How does a small helical protein grip a surface where greasy and aromatic side chains lie among charges of both signs? Covering the nonpolar groups is favorable, but any polar group that loses its water needs a new partner. This site, formed from helices and loops of a bacterial isoaspartyl peptidase/L-asparaginase, poses that problem.

Target sequence: MSMAIIVHGGAGTITSDRAEIVQAGCRDAALIGWRILENGGSALDAVEAAVRALEDNPNYNAGRGACLTADGRIELDAGIMNGEKLNVGAVACVEYIKNPISLARKVMESPHVLLVGRGAQEFAREQGIPQCSFGDLLTERQYKRWKEAQSAGVETEEEPRYHRREVNRGSPREERHGTVGAVAVDTSGVLAAATSTGGIFNQYPGRVGDTPLVGCGFYADENAAVSCTGQGEDFARLLMAKRTADFVASGVSARDAAEAAIALLGARTGGTGGLIVVDRPGNVGFAWNSENMAHAYMTEGLDEPISGV

Starting minibinder, 75 residues: SDDDYEELMEEFEEILENEEEYGDDFEEVLKEFLEEVEENEGLTNDQKHELTFQIYHAIDRYKLLKKEEEEEDDQ

Predicted starting complex, target first:
Amino acid sequence: MSMAIIVHGGAGTITSDRAEIVQAGCRDAALIGWRILENGGSALDAVEAAVRALEDNPNYNAGRGACLTADGRIELDAGIMNGEKLNVGAVACVEYIKNPISLARKVMESPHVLLVGRGAQEFAREQGIPQCSFGDLLTERQYKRWKEAQSAGVETEEEPRYHRREVNRGSPREERHGTVGAVAVDTSGVLAAATSTGGIFNQYPGRVGDTPLVGCGFYADENAAVSCTGQGEDFARLLMAKRTADFVASGVSARDAAEAAIALLGARTGGTGGLIVVDRPGNVGFAWNSENMAHAYMTEGLDEPISGV
Amino acid sequence: SDDDYEELMEEFEEILENEEEYGDDFEEVLKEFLEEVEENEGLTNDQKHELTFQIYHAIDRYKLLKKEEEEEDDQ
């Protein structure tokens, strides 16, 4: 069976001075997952490990490095799926969790599908997932972005800045969106998908996009595994991950399925984003209609990951 | 606890009041204090959040003022 893994670091605009650092992080994450596959590990373990590496990297909007909500908090979402038996786990609006993707894995191993907020955080404690501090997640870059957005919105002293909402007005900016994800197929032909995010910059507290919604931001079955990034409400409205997997199931190549899905996103919603897909034979596909999408992949025959933005 | 939070806030305010005495070490002093806050077992997550936010603000303010001083010296 042919193994493959592809990761993404999010769709948006990536300035030239950041292009290499985000590609390097994606190559490192792809290689971490690839080493697991090479050693006979599962696709599920590979995508979890790859996404954890991206969550730990402060250059991505997931885990450490996540953007802030309008009221200055970090609320994290993640979803993971094993395509063999359609086992799925997800979390949303969790705070003080370093690796939400691993908490989502614990949810998958429970009777639950999606746990949110305080309940998900209590579940984390019960499952032995340690809490972290806000400072473990916050970066100077994301603090400054948030601080500047509060100042830019206050031209009078009449309303509190932190309660003002600027949401989903069309074109995303690199700093407004960001997500990490991984999809893989192992030597047994089992597919898995994982997606993790800090949400959108300056979001309404409690806002959830596609990331933890099975079939929207992530999906895996016997035909394909898909992970998405972009204007999450549009991905959710279109069930984009499931739809992409169904294109593959109908005989469309991984490449053509990714391209068709992104064309549909643009045509139906005017929205921007991207996605990655892997099929059961080990073919990778990826597409985006944003300016960039950081990505990297390993397939059999490669000596090192191939990356791009 | 509220007592632990108040004690650390007093320590933070003292650090801020002595900025000139620390001079070029001020940023490192704030970073060391941030580690103390993160490791404090007596603080709730919300109390750690509040202190972390204020420490980041102080670091950002210091970097802005230091950049302005460097521009003046280059004149």
């Amino acid at each position: 069976m042919s193994m493959a893994i592809i990761v993404h670091g999010g769709a948006g605009t990536i300035t030239s001075d950041r292009a290499e650092i985000v590609q390097a992080g994606c190559r490192d994450a792809a290689l971490i997952g690839w080493r697991i596959l090479e050693n006979g590990g599962s696709a599920l373990d590979a995508v979890e490990a790859a996404v954890r590496a991206l969550e730990d990297n402060p250059n991505y909007n997931a885990g450490r490095g996540a953007c802030l909500t309008a009221d200055g908090r970090i609320e994290l979402d993640a979803g993971i799926m094993n395509g063999e038996k359609l086992n799925v786990g997800a979390v949303a609006c969790v705070e003080y969790i370093k690796n939400p993707i691993s908490l989502a894995r614990k949810v998958m191993e429970s009777p639950h599908v999606l746990l949110v907020g305080r309940g998900a955080q209590e579940f984390a404690r019960e499952q032995g997932i340690p809490q972290c501090s806000f400072g473990d997640l916050l970066t100077e870059r994301q603090y400054k972005r948030w601080k500047e957005a509060q100042s830019a919105g206050v031209e009078t002293e009449e309303e509190p800045r932190y309660h003002r909402r600027e949401v989903n007005r069309g074109s995303p900016r690199e700093e407004r969106h960001g997500t990490v994800g991984a999809v893989a197929v192992d030597t047994s032909g089992v597919l898995a998908a994982a997606t993790s995010t800090g949400g959108i910059f300056n979001q309404y507290p409690g806002r959830v996009g596609d990331t933890p919604l099975v079939g929207c931001g992530f999906y895996a079955d016997e035909n394909a595994a898909v992970s998405c990034t972009g204007q999450g409400e549009d991905f959710a409205r279109l069930l984009m991950a499931k739809r992409t997997a169904d294109f593959v199931a109908s005989g469309v190549s991984a490449r053509d399925a990714a391209e068709a899905a992104i064309a549909l996103l643009g045509a139906r919603t005017g929205g921007t984003g991207g996605l990655i897909v892997v099929d059961r034979p080990g073919n990778v596909g990826f597409a985006w209609n944003s300016e960039n999408m950081a990505h990297a992949y390993m397939t059999e025959g490669l000596d090192e990951p191939i990356s791009g933005v | 606890s509220d007592d632990d939070y108040e004690e650390l806030m007093e320590e933070f305010e003292e650090i801020l009041e002595n900025e000139e005495e620390y001079g070029d070490d001020f940023e490192e002093v704030l970073k060391e204090f941030l580690e103390e806050v993160e490791e404090n077992e007596g603080l709730t997550n919300d109390q750690k959040h509040e202190l972390t936010f204020q420490i980041y603000h102080a670091i950002d303010r210091y970097k802005l003022l230091k950049k302005e001083e460097e521009e003046e010296d280059d004149q």

All structures and effects on binding here are a prediction model's guesses, presumably reasonable but not measured.

The starting binder meets the target mainly through helix 3, with helix 2 alongside. Each mutant is made from the best design so far, called the working design, and compared with it. Mutations are always in the binder.

## Lys63 to Asn

What happens when Lys63, on helix 3, becomes the shorter, neutral Asn?

The mutant ranks about the same. Lys63 forms a salt bridge with target Glu140, whereas Asn finds no lasting partner. The bridge seems to add little in this setting, perhaps because water competes for both charges. The working design keeps Lys63.

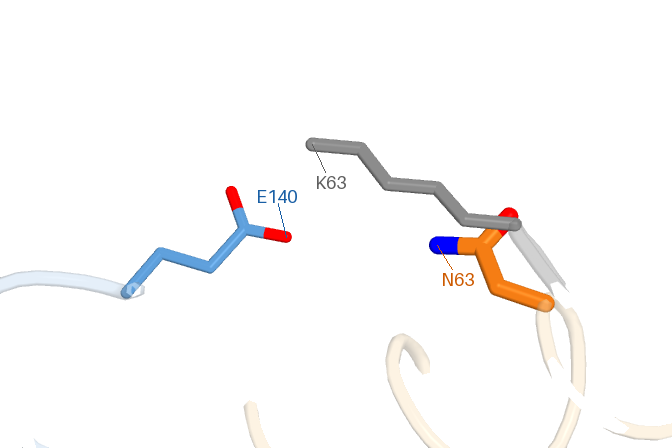
Lys63 to Asn near target Glu140, with the old side chain in gray, the new one in orange and the target in blue. The close-ups each come from a single predicted structure, whose polar contacts are dashed; the text counts only contacts that most of the models share.

## Phe53 to Met

How does the binder fare with Phe53 to Met, which replaces a ring on helix 3 with a flexible chain?

Predicted affinity is higher, and Met53 enters the working design. Phe lies against target Leu68, Gly72, Phe134, Tyr143 and Trp146. Met keeps only the aromatic partners, while binder Lys31 gains a salt bridge to target Glu140. A pliable, sulfur-bearing chain may fit among these rings more comfortably and let the binder settle differently.

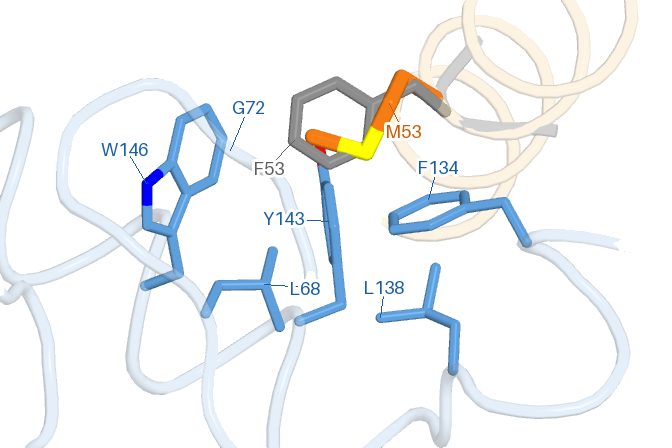
Phe53 to Met among target Leu68, Gly72, Phe134, Leu138, Tyr143 and Trp146.

## Met53 to Tyr

What if Met53 becomes Tyr, a ring carrying a hydroxyl?

Computed binding goes down sharply. Met rests against target Phe134, Tyr143 and Trp146, but with Tyr the binder cannot be placed reliably, so there are no new contacts to interpret. Since Phe is accommodated here in the starting design, the hydroxyl is the likely trouble, through bulk or the cost of burial. Met53 stays.

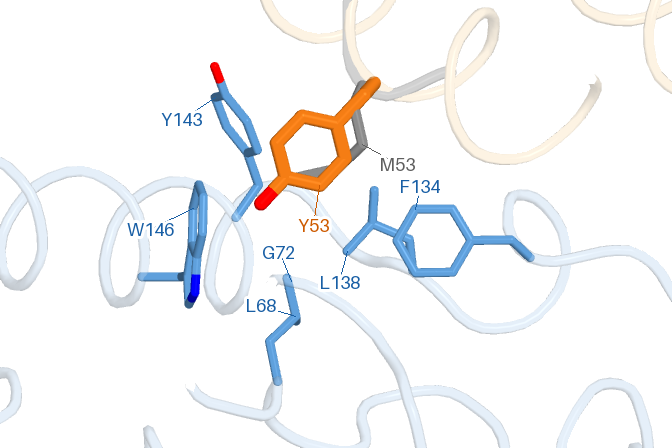
Met53 to Tyr, shown with target residues including Phe134, Tyr143 and Trp146.

## His49 to Gln

Both His and Gln can donate and accept hydrogen bonds. What does His49 to Gln do on helix 3?

This mutant ranks far lower and is dropped. His49 hydrogen-bonds to the backbone of target Gly72 and leans on target Phe134. With Gln, the prediction gives no trustworthy binding arrangement. Plausibly the rigid imidazole aims its hydrogen bond and supplies a packing surface in a way that a flexible amide cannot.

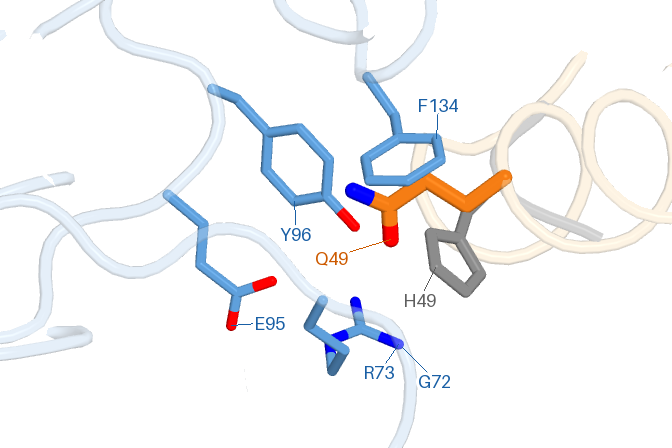
His49 to Gln, with the mutant superimposed on the earlier pose, near target Gly72, Arg73, Tyr96 and Phe134.

## Tyr56 to Phe

What comes of removing a hydroxyl from helix 3, with Tyr56 to Phe?

Computed binding goes up, so Phe56 is carried forward. Tyr contacts target Leu138, Glu140 and Tyr143, and Phe keeps these and adds Thr139. The starting design's hydrogen bond from Tyr56 to the target's Leu138 backbone is already absent in the working design. The hydroxyl may therefore be shedding water for little return.

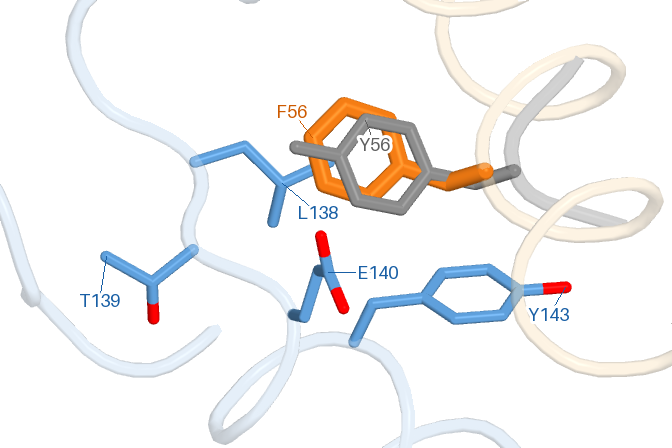
Tyr56 to Phe beside target Leu138, Thr139, Glu140 and Tyr143.

## Met53 to Leu and Ile59 to Asn

How do Met53 to Leu and Ile59 to Asn, both on helix 3, perform together?

Predicted affinity is much lower, and neither is kept. Leu53 still meets target Phe134 and Tyr143 but loses Met's contact with Trp146. Asn59 hydrogen-bonds to target Glu140, which Ile only grazes, and binder Lys31 loses its bridge to that glutamate. Branched Leu may fit the aromatic cluster poorly, or Asn may displace Lys31, but the pair does not separate these causes.

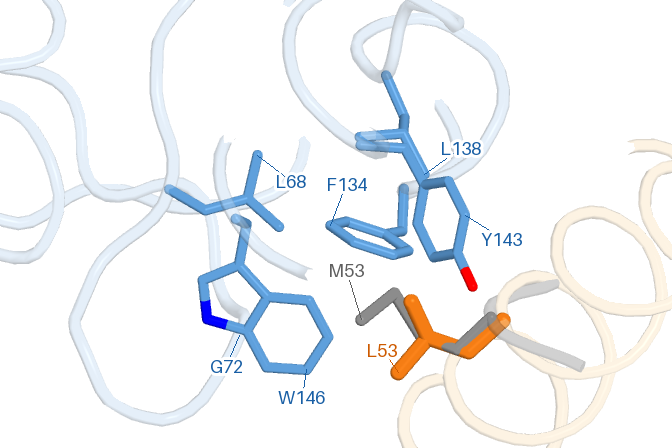
Met53 to Leu amid target residues including Phe134, Tyr143 and Trp146.

## Lys63 to Arg

Does the form of a positive charge matter, as in Lys63 to Arg?

Here it does: the mutant ranks lower, and Lys63 remains. Arg preserves the salt bridge to target Glu140, but the bridge from binder Lys31 to the same residue disappears. The broader guanidinium group may crowd a carboxylate that the lysines can share.

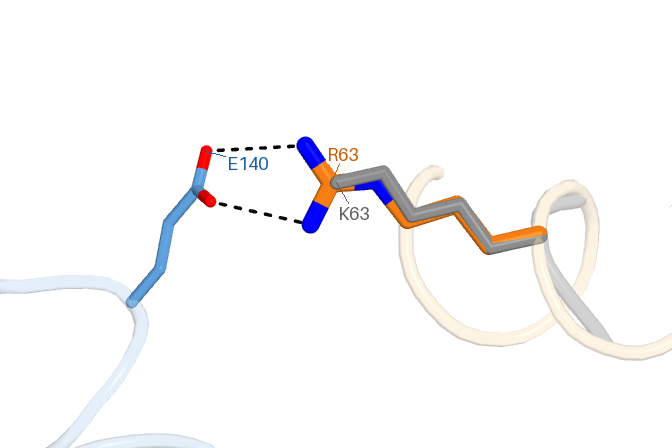
Lys63 to Arg at target Glu140, with the old binder superimposed on the new pose.

## Asn45 to Gln and Asp60 to Tyr

What follows when helix 3 receives both Asn45 to Gln and Asp60 to Tyr?

The pair ranks higher, and both join the working design. Gln45 retains Asn's contact with target Tyr96 and, being longer, reaches the backbone of target Cys132 for a hydrogen bond. Asp60 at this stage touches only target Tyr143. Tyr60 spreads across target Tyr143, Lys144 and Lys147 and hydrogen-bonds to Glu148. A ring suits the hydrocarbon stems of lysines, but either mutation could account for the gain.

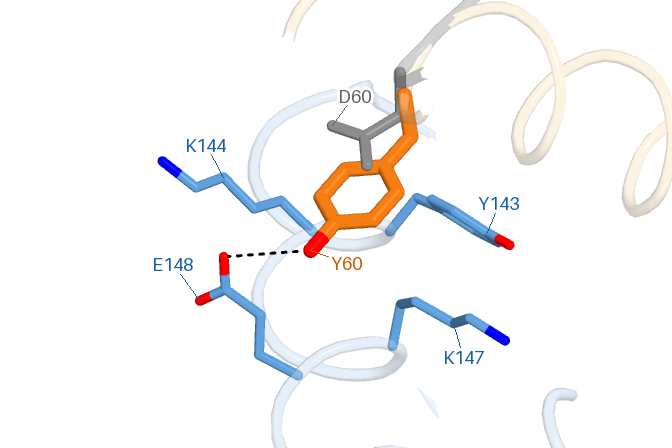
Asp60 to Tyr alongside target Tyr143, Lys144, Lys147 and Glu148.

## Lys31 to Leu and Phe56 to Met

Where does a mutant stand with Lys31 to Leu on helix 2 and Phe56 to Met on helix 3?

Its computed binding goes down, so both are discarded. Leu31 only brushes target Glu140, where Lys forms a salt bridge. Met56 stays against target Leu138, Glu140 and Tyr143 but loses Thr139. The missing charge, the missing ring or both could be responsible.

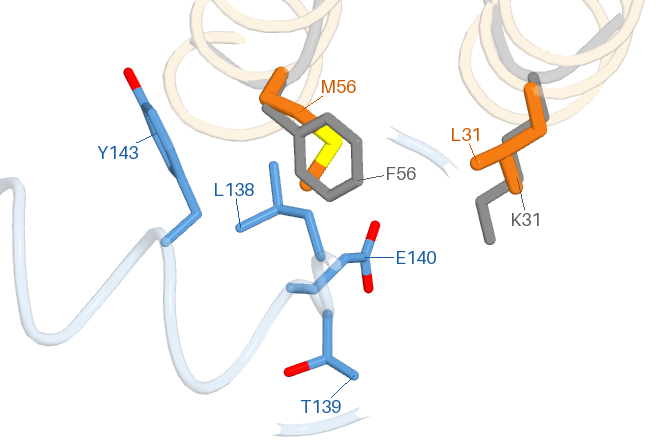
Phe56 to Met and Lys31 to Leu with target Leu138, Thr139, Glu140 and Tyr143.

## Lys63 to Tyr

What is the effect of an aromatic substitution, Lys63 to Tyr?

Predicted affinity is lower, and Lys63 is retained. The salt bridge with target Glu140 gives way to a glancing contact. Charge loss alone is a doubtful explanation, because Asn also removes the bridge without apparent cost. The bulky ring may sit awkwardly, or the bridge may matter more in the present working design.

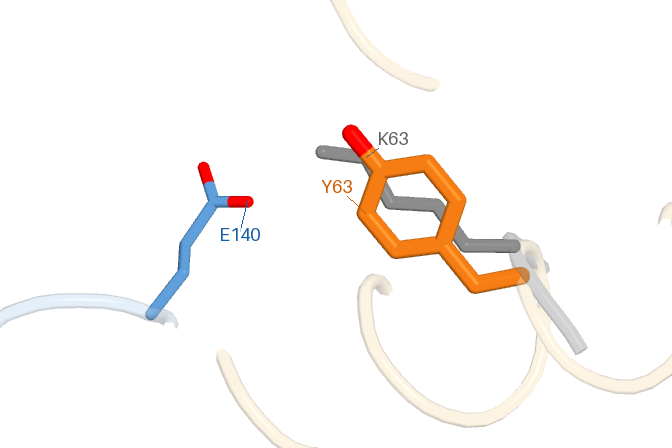
Lys63 to Tyr next to target Glu140.

## Glu39 to Arg

How does the design respond to a charge reversal on helix 2, Glu39 to Arg?

Computed binding is essentially unchanged, and Glu39 stays. Neither side chain engages the target consistently, which probably explains the indifference. Binder Tyr60 picks up packing against target Glu148, without evident benefit.

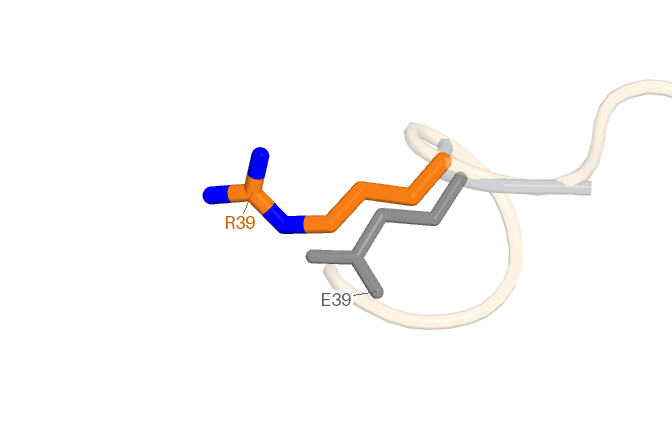
Glu39 to Arg, with no target residue near enough to draw.

## Glu38 to Asn

What about the neighboring acid on helix 2, with Glu38 to Asn?

Predicted affinity is higher, and the working design takes Asn38. Glu touches target Gly135 but holds its negative charge near target Asp136. Asn nestles against target Ser133, Gly135 and Asp136, hydrogen-bonding to the serine and the aspartate. The gain probably comes from replacing repulsion with compatible polar contacts.

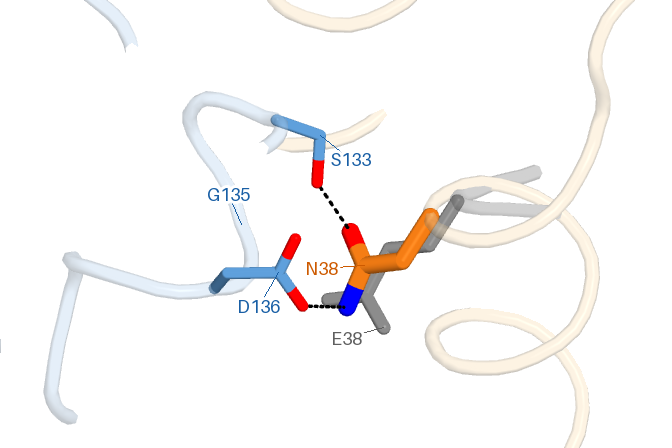
Glu38 to Asn facing target Ser133, Gly135 and Asp136.

## Asp46 to Glu and His57 to Glu

What results from combining Asp46 to Glu and His57 to Glu on helix 3?

The ranking holds roughly level, and neither is adopted. Either acid at position 46 pairs with target Arg73. Glu57 keeps His's hydrogen bond to target Tyr143 and adds a salt bridge to Lys147, but binder Glu35 now lies near target Asp136. The new attraction and repulsion may cancel, though the individual effects are unknown.

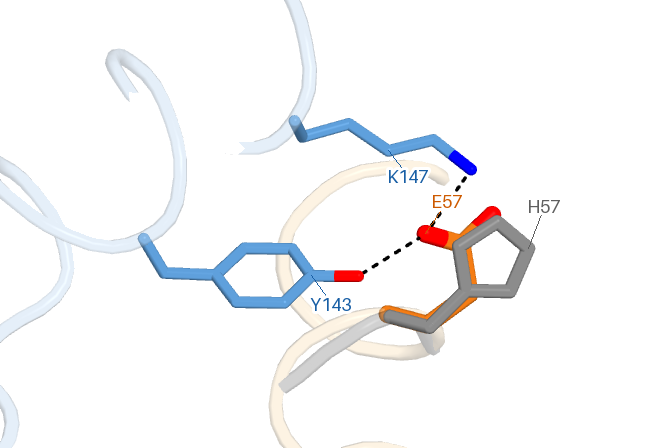
His57 to Glu beside target Tyr143 and Lys147.

## Glu70 to Asp

What does Glu70 to Asp do, shortening an acid toward the end of helix 3?

Predicted affinity stays about where it is, and Glu70 is kept. Neither acid has a stable partner on the target, so length presumably matters little here.

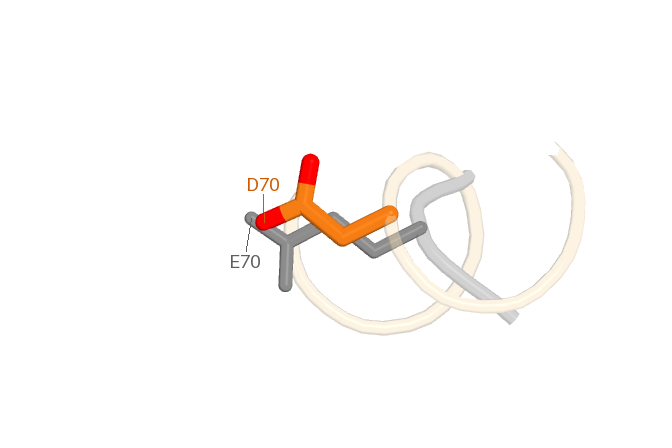
Glu70 to Asp, with no target residue within drawing range.

## What the target asks of a binder

The best design overall carries Glu38 to Asn, Asn45 to Gln, Phe53 to Met, Tyr56 to Phe and Asp60 to Tyr. It ranks far higher than the start, and its interface is predicted with confidence.

Final sequence: SDDDYEELMEEFEEILENEEEYGDDFEEVLKEFLEEVNENEGLTQDQKHELTMQIFHAIYRYKLLKKEEEEEDDQ

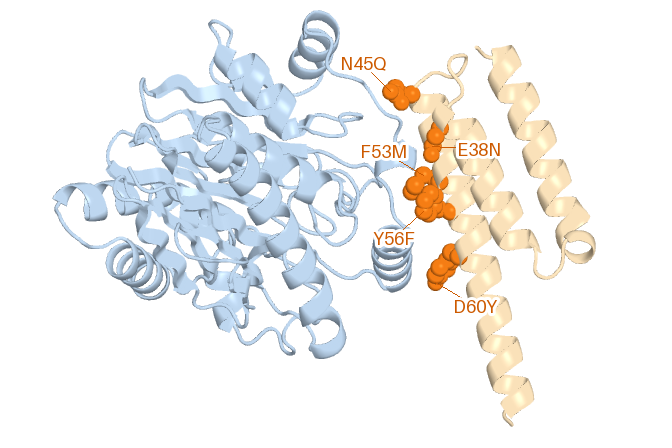
The whole final complex, with the target pale blue, the binder pale orange and the side chains that differ from the start as orange spheres.

The predictions favor a closely fitted center on binder helix 3. Position 53 prefers flexible Met against target Phe134, Tyr143 and Trp146. Position 56 prefers Phe to Tyr over target Leu138 and Tyr143, and position 49 favors His for its reach to the target's Gly72 backbone and Phe134 ring.

Around that center, they favor polar complementarity. Neutral Asn38 suits target Ser133 and Asp136, while Gln45 and Tyr60, supported only as a pair, reach the target's Cys132 backbone and Glu148. An acid at binder position 46 faces target Arg73, and binder Lys31 and Lys63 share target Glu140, although none of these bridges is shown to be essential by itself.

The predictions argue against Tyr at 53, Gln at 49, Arg or Tyr at 63, and Glu at 38 beside the target's aspartate. They also disfavor Leu53 combined with Asn59, and Leu31 combined with Met56. The changes at positions 39 and 70, clear of the target, bring no predicted gain.